Student: Let's begin with the surface the binder covers. The target is the ribosomal protein S18 acetylase RimI-like enzyme, from bacteria, and the binder is a 92-residue miniprotein. Here are the two chains.

Target sequence: MYPQFVIRAGRPSDADQLTKLAFLSKAHWGYPKEWLDLWHADLTVTPGMIESSIAYVAETEEQIIGFWVRAAVDSDEPTRGWLFVHPDHMGRGVARALWSELRKETAARGIKSFVIEADPNAVPFYLALGAEKIGEKESSVIPGRLFPILRVSV
Starting binder sequence: GDDGFAYWVKIDDSVAYFFIINRQDDEDAEYEYYARLYDKNFNKVDLDEPIYGDELDEVFEQIQEYAKAKGYEAELEDLDGFNYYVRLKPIN

Folding the sequences together gives this model.
């Protein structure tokens, strides 16, 4: 049984829950434990990051089951962000619902697109939103691993 | 930071992917669904004939015909409850 969820603005006090969810979701992909350890800083969400970002969470009565936090800047270079969905709630439109709210706020600020370094396993989601692959970059953490660079239009 | 992860796509013996894009949010879209073709490295591949339609089944059927002509089978996958993708795989 899948509980109903709502989208709300993210709060600095969400930071610990978002960090835990990021690690949980990333681990679901079967990445080696040593890679998850190397990504510790990249997967940590701080209160200050939430405060300075466009942030939305998907929440049930019991827990946060997804979130999208993005730097609120107009840049042609990759900017910091996080998009994660709880593994037990994937395939239920959570990321799409987060996109609906994040897209509106981004557009309201006059930002037309953002550029991301995407986990290769997340690329299909972004391509389905109409994102465009514009390059690739070698991971600074995992030698030899390439990250697609995508432009996501709002 | 790493812009995270929402969905799982197995990377196995697939030679290409179609992504079926739902356009109901776009007031200017002529059709409910459009398909885009990507190679296994996610580079866009131009189609000789556009693939589109107002029904998912209609679009998937066109993709199946494309795949069959190339000697591949097509497997439809739910991506996020709204959009879909199709893995093209060799026929064994």
């Amino acid at each position: 049984m899948y509980p109903q969820f709502v989208i709300r603005a993210g709060r600095p006090s969400d930071a610990d829950q978002l960090t835990k969810l990021a690690f949980l979701s990333k681990a679901h992909w079967g990445y080696p434990k040593e890679w998850l350890d190397l990504w510790h800083a990249d997967l940590t969400v701080t209160p200050g990051m939430i405060e300075s970002s466009i942030a939305y969470v998907a929440e049930t009565e019991e827990q946060i089951i997804g979130f999208w936090v993005r730097a609120a800047v107009d840049s042609d270079e990759p900017t910091r962000g996080w998009l994660f969905v709880h593994p037990d709630h994937m395939g239920r439109g959570v990321a799409r619902a987060l996109w609906s709210e994040l897209r509106k706020e981004t557009a309201a600020r006059g930002i037309k697109s953002f550029v991301i370094e995407a986990d290769p396993n997340a690329v299909p989601f972004y391509l389905a939103l109409g994102a465009e692959k514009i390059g690739e970059k070698e991971s600074s953490v995992i030698p030899g691993r390439l990250f697609p660079i995508l432009r996501v239009s709002v | 930071g790493d812009d995270g992860f929402a969905y799982w796509v197995k990377i196995d013996d697939s030679v290409a992917y179609f992504f079926i894009i739902n356009r109901q949010d776009d007031e200017d879209a002529e059709y409910e669904y459009y398909a885009r073709l990507y190679d296994k490295n996610f580079n866009k591949v131009d189609l000789d004939e556009p693939i589109y339609g107002d029904e998912l089944d209609e679009v998937f059927e066109q993709i199946q015909e494309y795949a069959k002509a190339k000697g591949y089978e097509a497997e439809l996958e739910d991506l996020d409850g709204f959009n879909y993708y199709v893995r093209l795989k060799p026929i064994n």

Which part of the target does the binder sit on?

Tutor: Mostly a greasy patch on and around one target helix: P120, A122, V123, P124, F125, L127 and A128. Beside it lie the strand residues L83 and F84, the aromatic W29, and some positive charges, R70, R96 and K133. In the starting model, the binder's F5, Y7, W8 and V9 form a loop across this area, F19 and I21 reach the helix from a strand, and F42 and L79 add more nonpolar cover. D3 pairs with R70, and D25 with R96. Both the structures and the verdicts here are computed: a model's score for the interface ranks each design, and no laboratory measurement is involved.

Student: First trial: N43Y. The binder's N43 sits in a loop and only grazes the target's K133. Does the binder bind the target better with this mutation, as predicted?

Tutor: Yes, predicted binding is better, so Y43 joins the parent sequence. The tyrosine now rests against K133. A likely reason is size: the larger aromatic side chain covers a lysine that asparagine hardly reached.

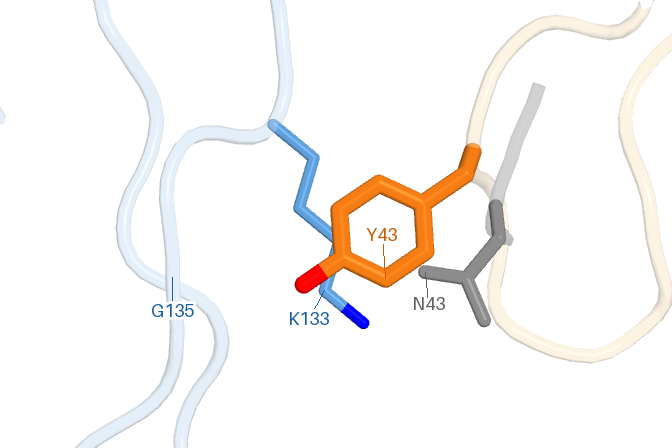
Close-up of N43Y, with the old side chain in gray, the new one in orange, and the target's K133 and G135 in blue. Here and below, any dashes link polar atoms that lie close in one sampled model; the text follows the consensus of the predictions, so the two can differ.

Student: Next come R36H and L79F together. R36, on a strand, brushes L127 and G130, while L79, in a loop, packs against P124. Should this pair be avoided?

Tutor: Yes, predicted binding drops, and the parent sequence stays as it was. H36 has no lasting contact with the target, and F79 leans on A128 instead of P124. Losing arginine's long, charged side chain may matter, but the two mutations came together, so neither can be blamed alone.

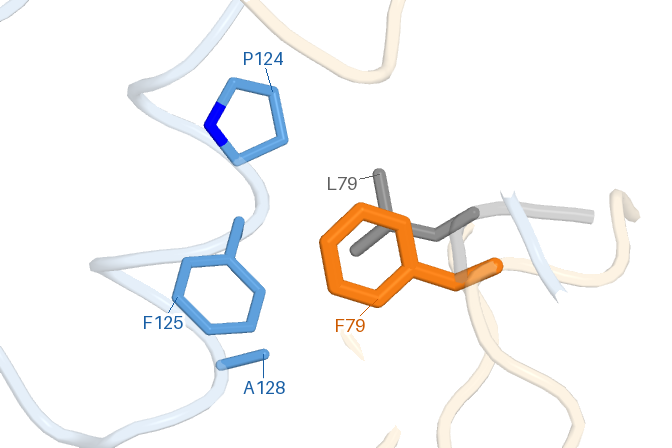
Close-up of L79F near the target's P124, F125 and A128.

Student: Now W8T with N41W. W8 lies against W29 and N121, and N41 makes a hydrogen bond to K133 through its own backbone. Does the pair give better predicted affinity than the parent sequence has?

Tutor: No, the predicted affinity is poorer. T8 merely skims W29 and M90, whereas W41 keeps the backbone hydrogen bond to K133. Threonine is smaller and more polar than tryptophan, which probably suits W29 less well, though the effect of N41W can't be separated out.

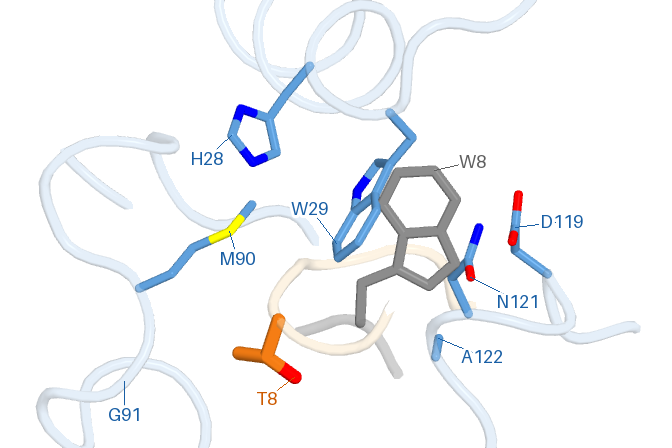
Close-up of W8T, with the target's H28, W29, M90, G91, D119, N121 and A122.

Student: Then V9L and L79V. V9 pairs backbone to backbone with N121 and also packs on P124, which L79 touches too. What's the verdict on predicted binding: tighter, looser or the same?

Tutor: Much looser. The model no longer settles on a dependable placement for the binder, so there are no new contacts worth reading. Both changes are between nonpolar side chains, so polarity can't explain the fall. A difference in size or shape may, but the pair doesn't show at which position.

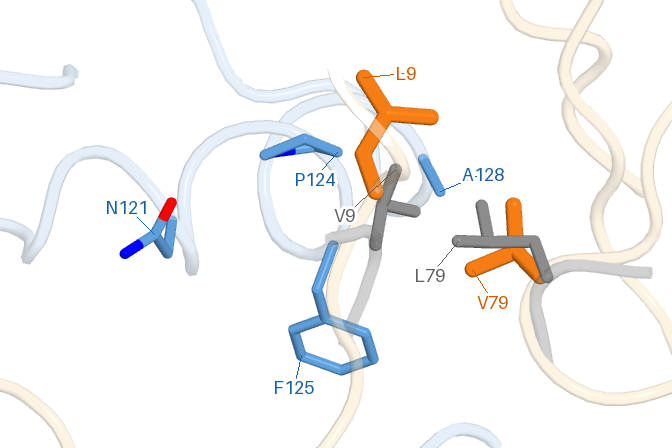
Close-up of V9L and L79V, with the target's N121, P124, F125 and A128.

Student: At the start of the chain, the trial is G1N plus D3G. G1 has only faint contacts, but D3 forms a salt bridge with R70, hydrogen-bonds to the backbone of G81 and touches I116. Is the binder predicted to bind better with these?

Tutor: No, about the same, so the parent sequence is unchanged. N1 and G3 both make only glancing contacts, G3 with K26 and E117 among others. Glycine can't replace aspartate's charge, so the salt bridge is gone, yet the prediction hardly moves. Perhaps that bridge contributes little here, or N1 makes up for it.

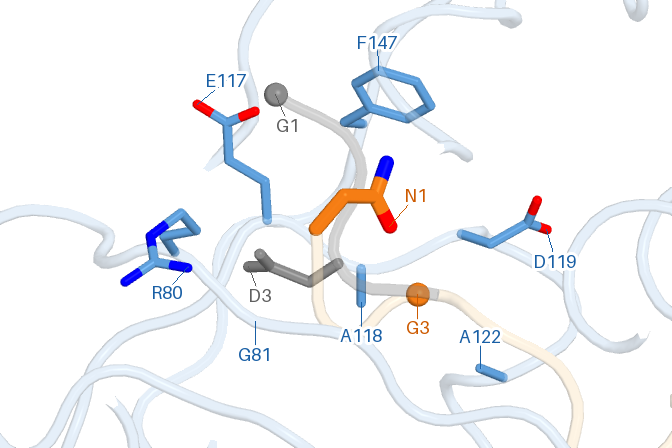
Close-up of G1N and D3G, with the target's R80, G81, E117, A118, D119, A122 and F147.

Student: Y38I and F42Y are next. Y38 packs on L127 from a strand, and F42 covers V123, P124 and L127 from a loop. Should they be avoided?

Tutor: Not necessarily; the pair is predicted to be neutral and isn't carried forward. I38 still covers L127, and Y42 keeps V123 and L127 but gives up P124. Elsewhere, R36 and K44 gain polar contacts while A6, V9 and I11 lose some. The likely reading is a trade: both new side chains are still largely nonpolar, and gains offset losses.

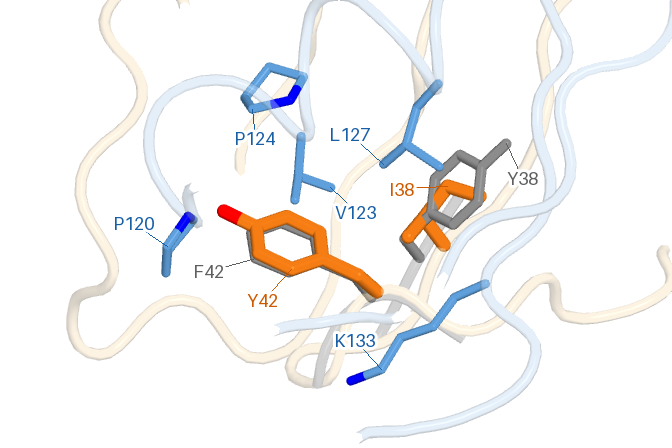
Close-up of Y38I and F42Y, with the target's P120, V123, P124, L127 and K133.

Student: Now two prolines, A6P and W8P. A6 touches L83 and pairs with it backbone to backbone; W8 still lies on W29 and N121. Do they give better predicted affinity than the parent sequence?

Tutor: Yes, far better, and both enter the parent sequence. P6 loses the backbone pairing but covers L83 and F125. P8 touches W29, M90 and N121. Compact, nonpolar side chains plausibly suit these neighbors, though the trial can't divide the credit. On the strand, F18 and I20 take over from F19 and I21 in covering the helix.

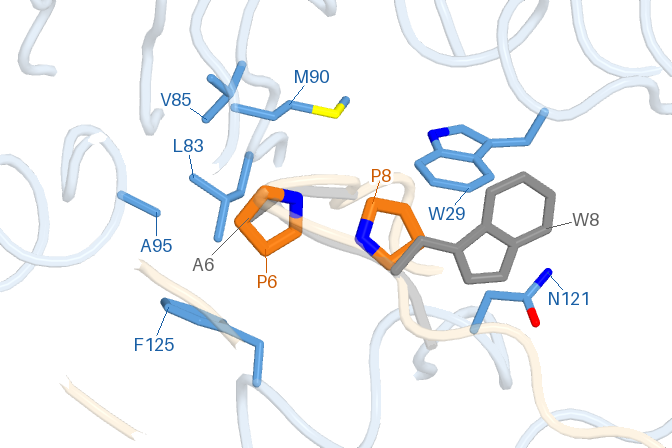
Close-up of A6P and W8P, with the target's W29, L83, V85, M90, A95, N121 and F125.

Student: With those in place, the trial is D25E and N41D. D25, in a loop, has no lasting contact in this model, and N41 keeps its backbone hydrogen bond to K133. Tighter, looser or the same, by prediction?

Tutor: Much looser. E25 still finds no steady partner, and D41 keeps the bond to K133. F19 regains the helix while F18 and I20 lose contacts there. Nothing at the two mutated positions explains so large a drop.

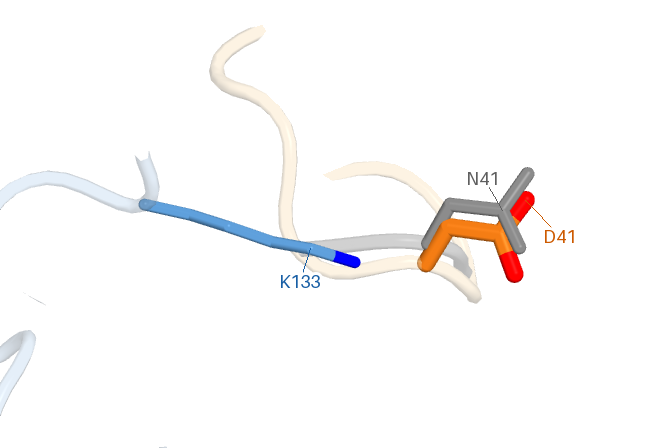
Close-up of N41D beside the target's K133.

Student: What about P6G with Y43N? P6 covers L83 and F125, and Y43 rests on K133. Is predicted binding better?

Tutor: No, far worse. The model can't place this binder with confidence. Glycine has no side chain to offer L83 and F125, and asparagine is smaller than tyrosine, so lost contact at either site could contribute. The pair doesn't say which matters more.

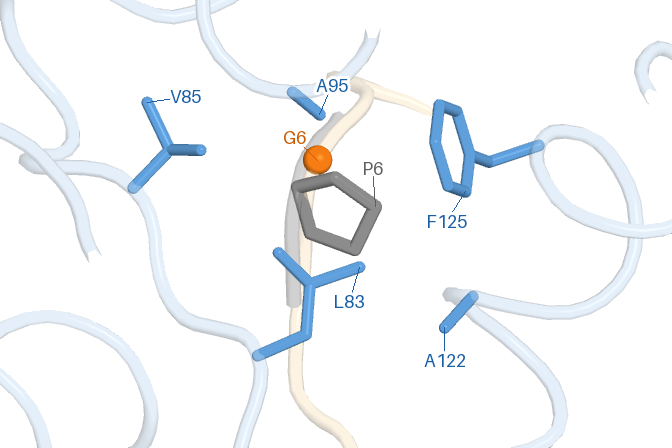
Close-up of P6G, with the target's L83, V85, A95, A122 and F125.

Student: A single mutation next: N22T. N22 is on a strand, and its side chain hydrogen-bonds to the backbone of A128. Should N22T be avoided?

Tutor: Yes, predicted binding drops sharply. T22 just grazes R96, and the hydrogen bond to A128 is gone. Threonine is also polar, but it is shorter and lacks the amide group, so it probably can't stand in for asparagine. V9 also loses its backbone pairing with N121.

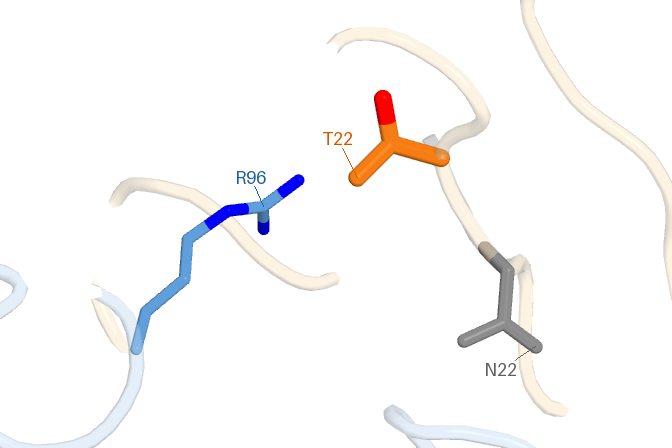
Close-up of N22T near the target's R96, with the old binder laid onto the new pose.

Student: Then P8L and Y43R. P8 touches W29, M90 and N121, and Y43 is still on K133. Is the predicted affinity better than the parent sequence's?

Tutor: No, it's much poorer, again with no trustworthy placement. One plausible factor is charge, since R43 would put a positive side chain near the positive K133. Leucine is nonpolar like proline, so polarity doesn't argue against L8, and its share remains unknown.

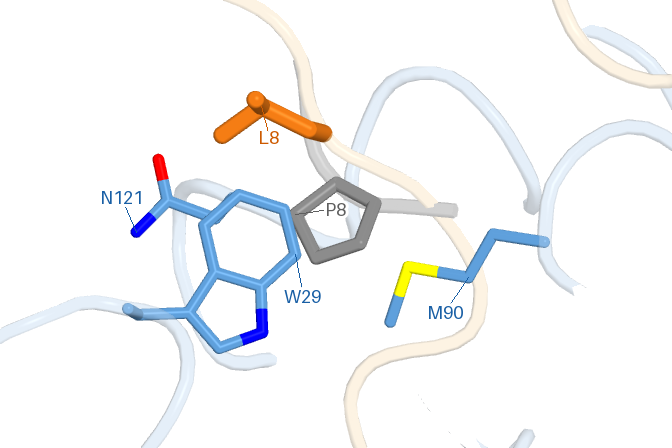
Close-up of P8L, with the target's W29, M90 and N121.

Student: D25E now comes alone. D25 has no lasting contact in the parent model. Verdict on predicted binding?

Tutor: Much looser, even though E25 gains a salt bridge with R96. This trial isolates the mutation: D25E by itself is enough for a large predicted loss. Meanwhile, F5 loses K26, Y31 and its backbone pairing with L83. Glutamate has the same charge but is longer, so size may be the problem, though the contacts don't show how.

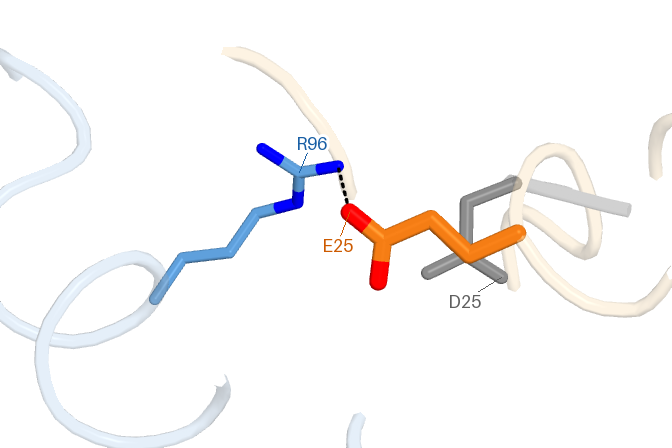
Close-up of D25E beside the target's R96.

Student: P8W and G81L together? P8 is on W29, M90 and N121, and G81, in a loop, barely meets G91. Does the binder bind better, by prediction?

Tutor: No, far worse. W8 keeps W29 and N121 but drops M90, while L81 lies against R92. F5 loses K26 and Y31, and V9 loses its pairing with N121. Two bulkier side chains may crowd the loops, but their effects can't be told apart.

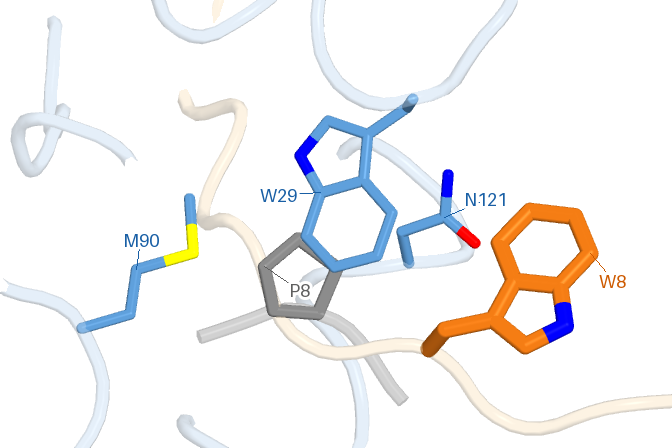
Close-up of P8W, with the target's W29, M90 and N121.

Student: Next, K10P and Y38F. K10 sits in a loop and just brushes N121; Y38 packs on L127. Should these be avoided?

Tutor: No, they boost predicted binding, and both join the parent sequence. P10 still only brushes N121, and F38 still covers L127. Phenylalanine lacks tyrosine's polar hydroxyl, which may suit a leucine neighbor, but the contacts scarcely change and the credit stays shared.

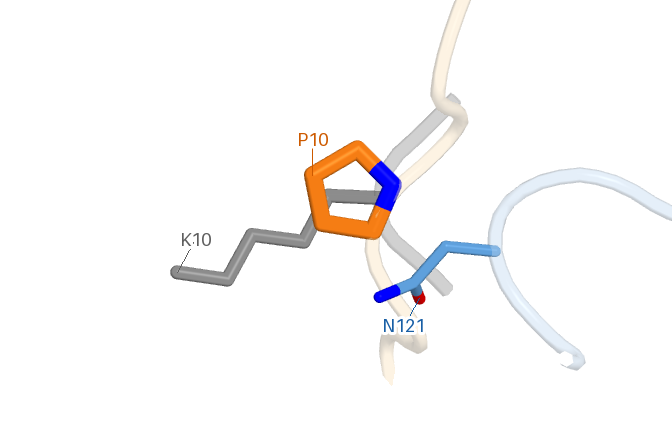
Close-up of K10P beside the target's N121.

Student: Now P10E and Y43N. P10 grazes N121, and Y43 covers K133. Better predicted affinity than the parent sequence?

Tutor: No, far poorer, and the binder's placement is no longer dependable. E10 brings a charge where proline had none, and N43 is smaller than the tyrosine it replaces. Either could hurt, and the trial doesn't separate them.

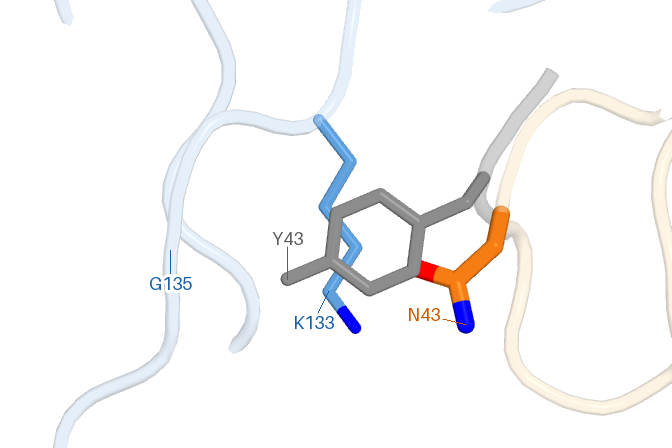
Close-up of Y43N, with the target's K133 and G135.

Student: I11L with F42Q? I11 packs on P120 and makes a backbone hydrogen bond to N121. F42 now covers P120, V123 and P148. Tighter, looser or the same, as predicted?

Tutor: Looser. L11 only skims N121. Q42 gains a side-chain hydrogen bond to the backbone of P120 and still touches V123, but polar glutamine is probably a poor match for this nonpolar patch. D25 also loses its salt bridge with R96. The two mutations share the blame.

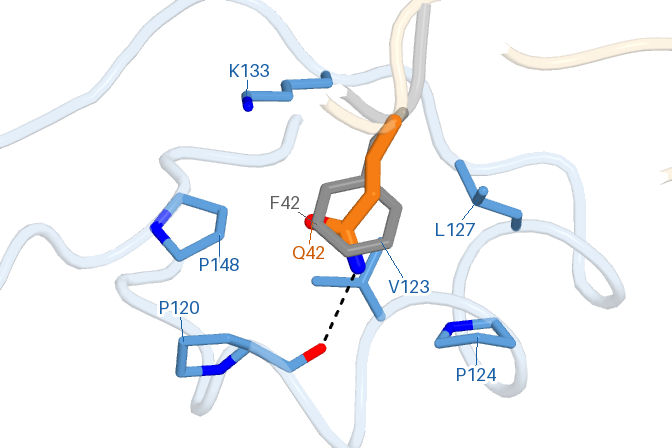
Close-up of F42Q, with the target's P120, V123, P124, L127, K133 and P148.

Student: And R36A, on its own? R36's side chain hydrogen-bonds to the backbone of L127. Is predicted binding better?

Tutor: No, worse. A36 has no steady contact with the target, and Y7 and Y85 lose contacts with F125 and P124. Alanine is too short and nonpolar to replace arginine's hydrogen bond, which is the likeliest reason.

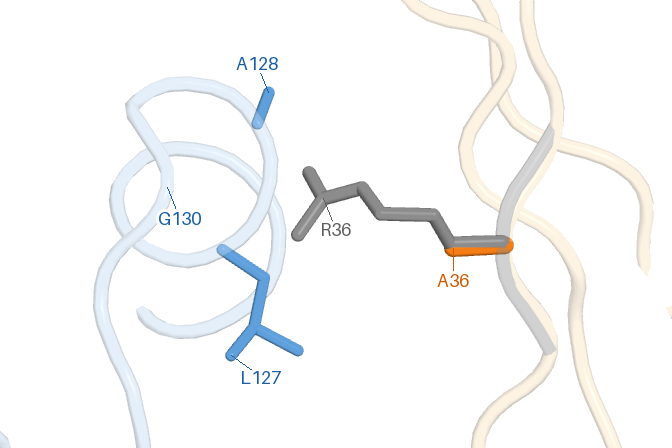
Close-up of R36A, with the target's L127, A128 and G130.

Student: So which design finishes as the best?

Tutor: The parent sequence that came out of the K10P and Y38F trial. It carries N43Y, A6P, W8P, K10P and Y38F, and is predicted to bind far better than the start.

Final binder sequence: GDDGFPYPVPIDDSVAYFFIINRQDDEDAEYEYYARLFDKNFYKVDLDEPIYGDELDEVFEQIQEYAKAKGYEAELEDLDGFNYYVRLKPIN

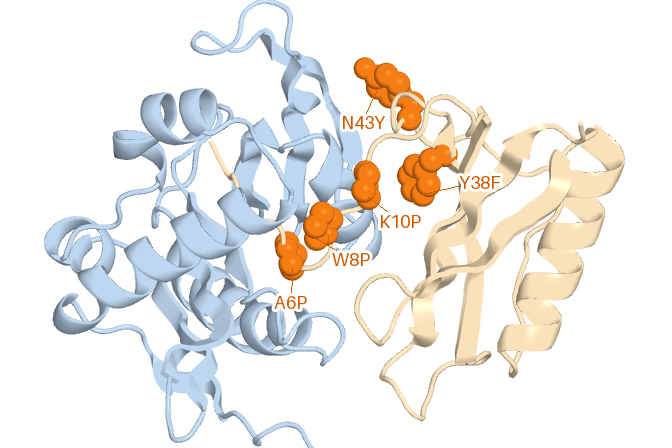
The whole final complex, with the target in pale blue, the binder in pale orange, and the side chains that differ from the start as orange spheres.

Student: What does this target want from a binder, then?

Tutor: The predictions favor nonpolar cover over the helix from P120 to A128. F18, I20, F38, F42 and L79 provide it in the final model. Position 38 accepts more than one nonpolar side chain, and position 42 seems to prefer an aromatic one to glutamine, though that evidence comes from paired mutations.

In the loop that meets L83, W29 and M90, prolines at 6 and 8 are favored as a pair. Glycine at 6, and leucine or tryptophan at 8, each came with a large predicted loss, but always beside another mutation. V9 and I11 also look worth keeping, with the same doubt.

The polar positions are more exacting. N22 should stay asparagine for its bond to A128, and R36 should stay arginine for its bond to L127. D25 should stay aspartate, since glutamate is predicted to be much worse despite its matching charge. A tyrosine at 43 suits K133, as N43Y showed alone.

D3 appears more forgiving, as its loss alongside G1N changed little. The things to avoid are polar side chains against the greasy helix, and trusting a new salt bridge or hydrogen bond by itself: E25 and Q42 each gained one in designs predicted to bind less well.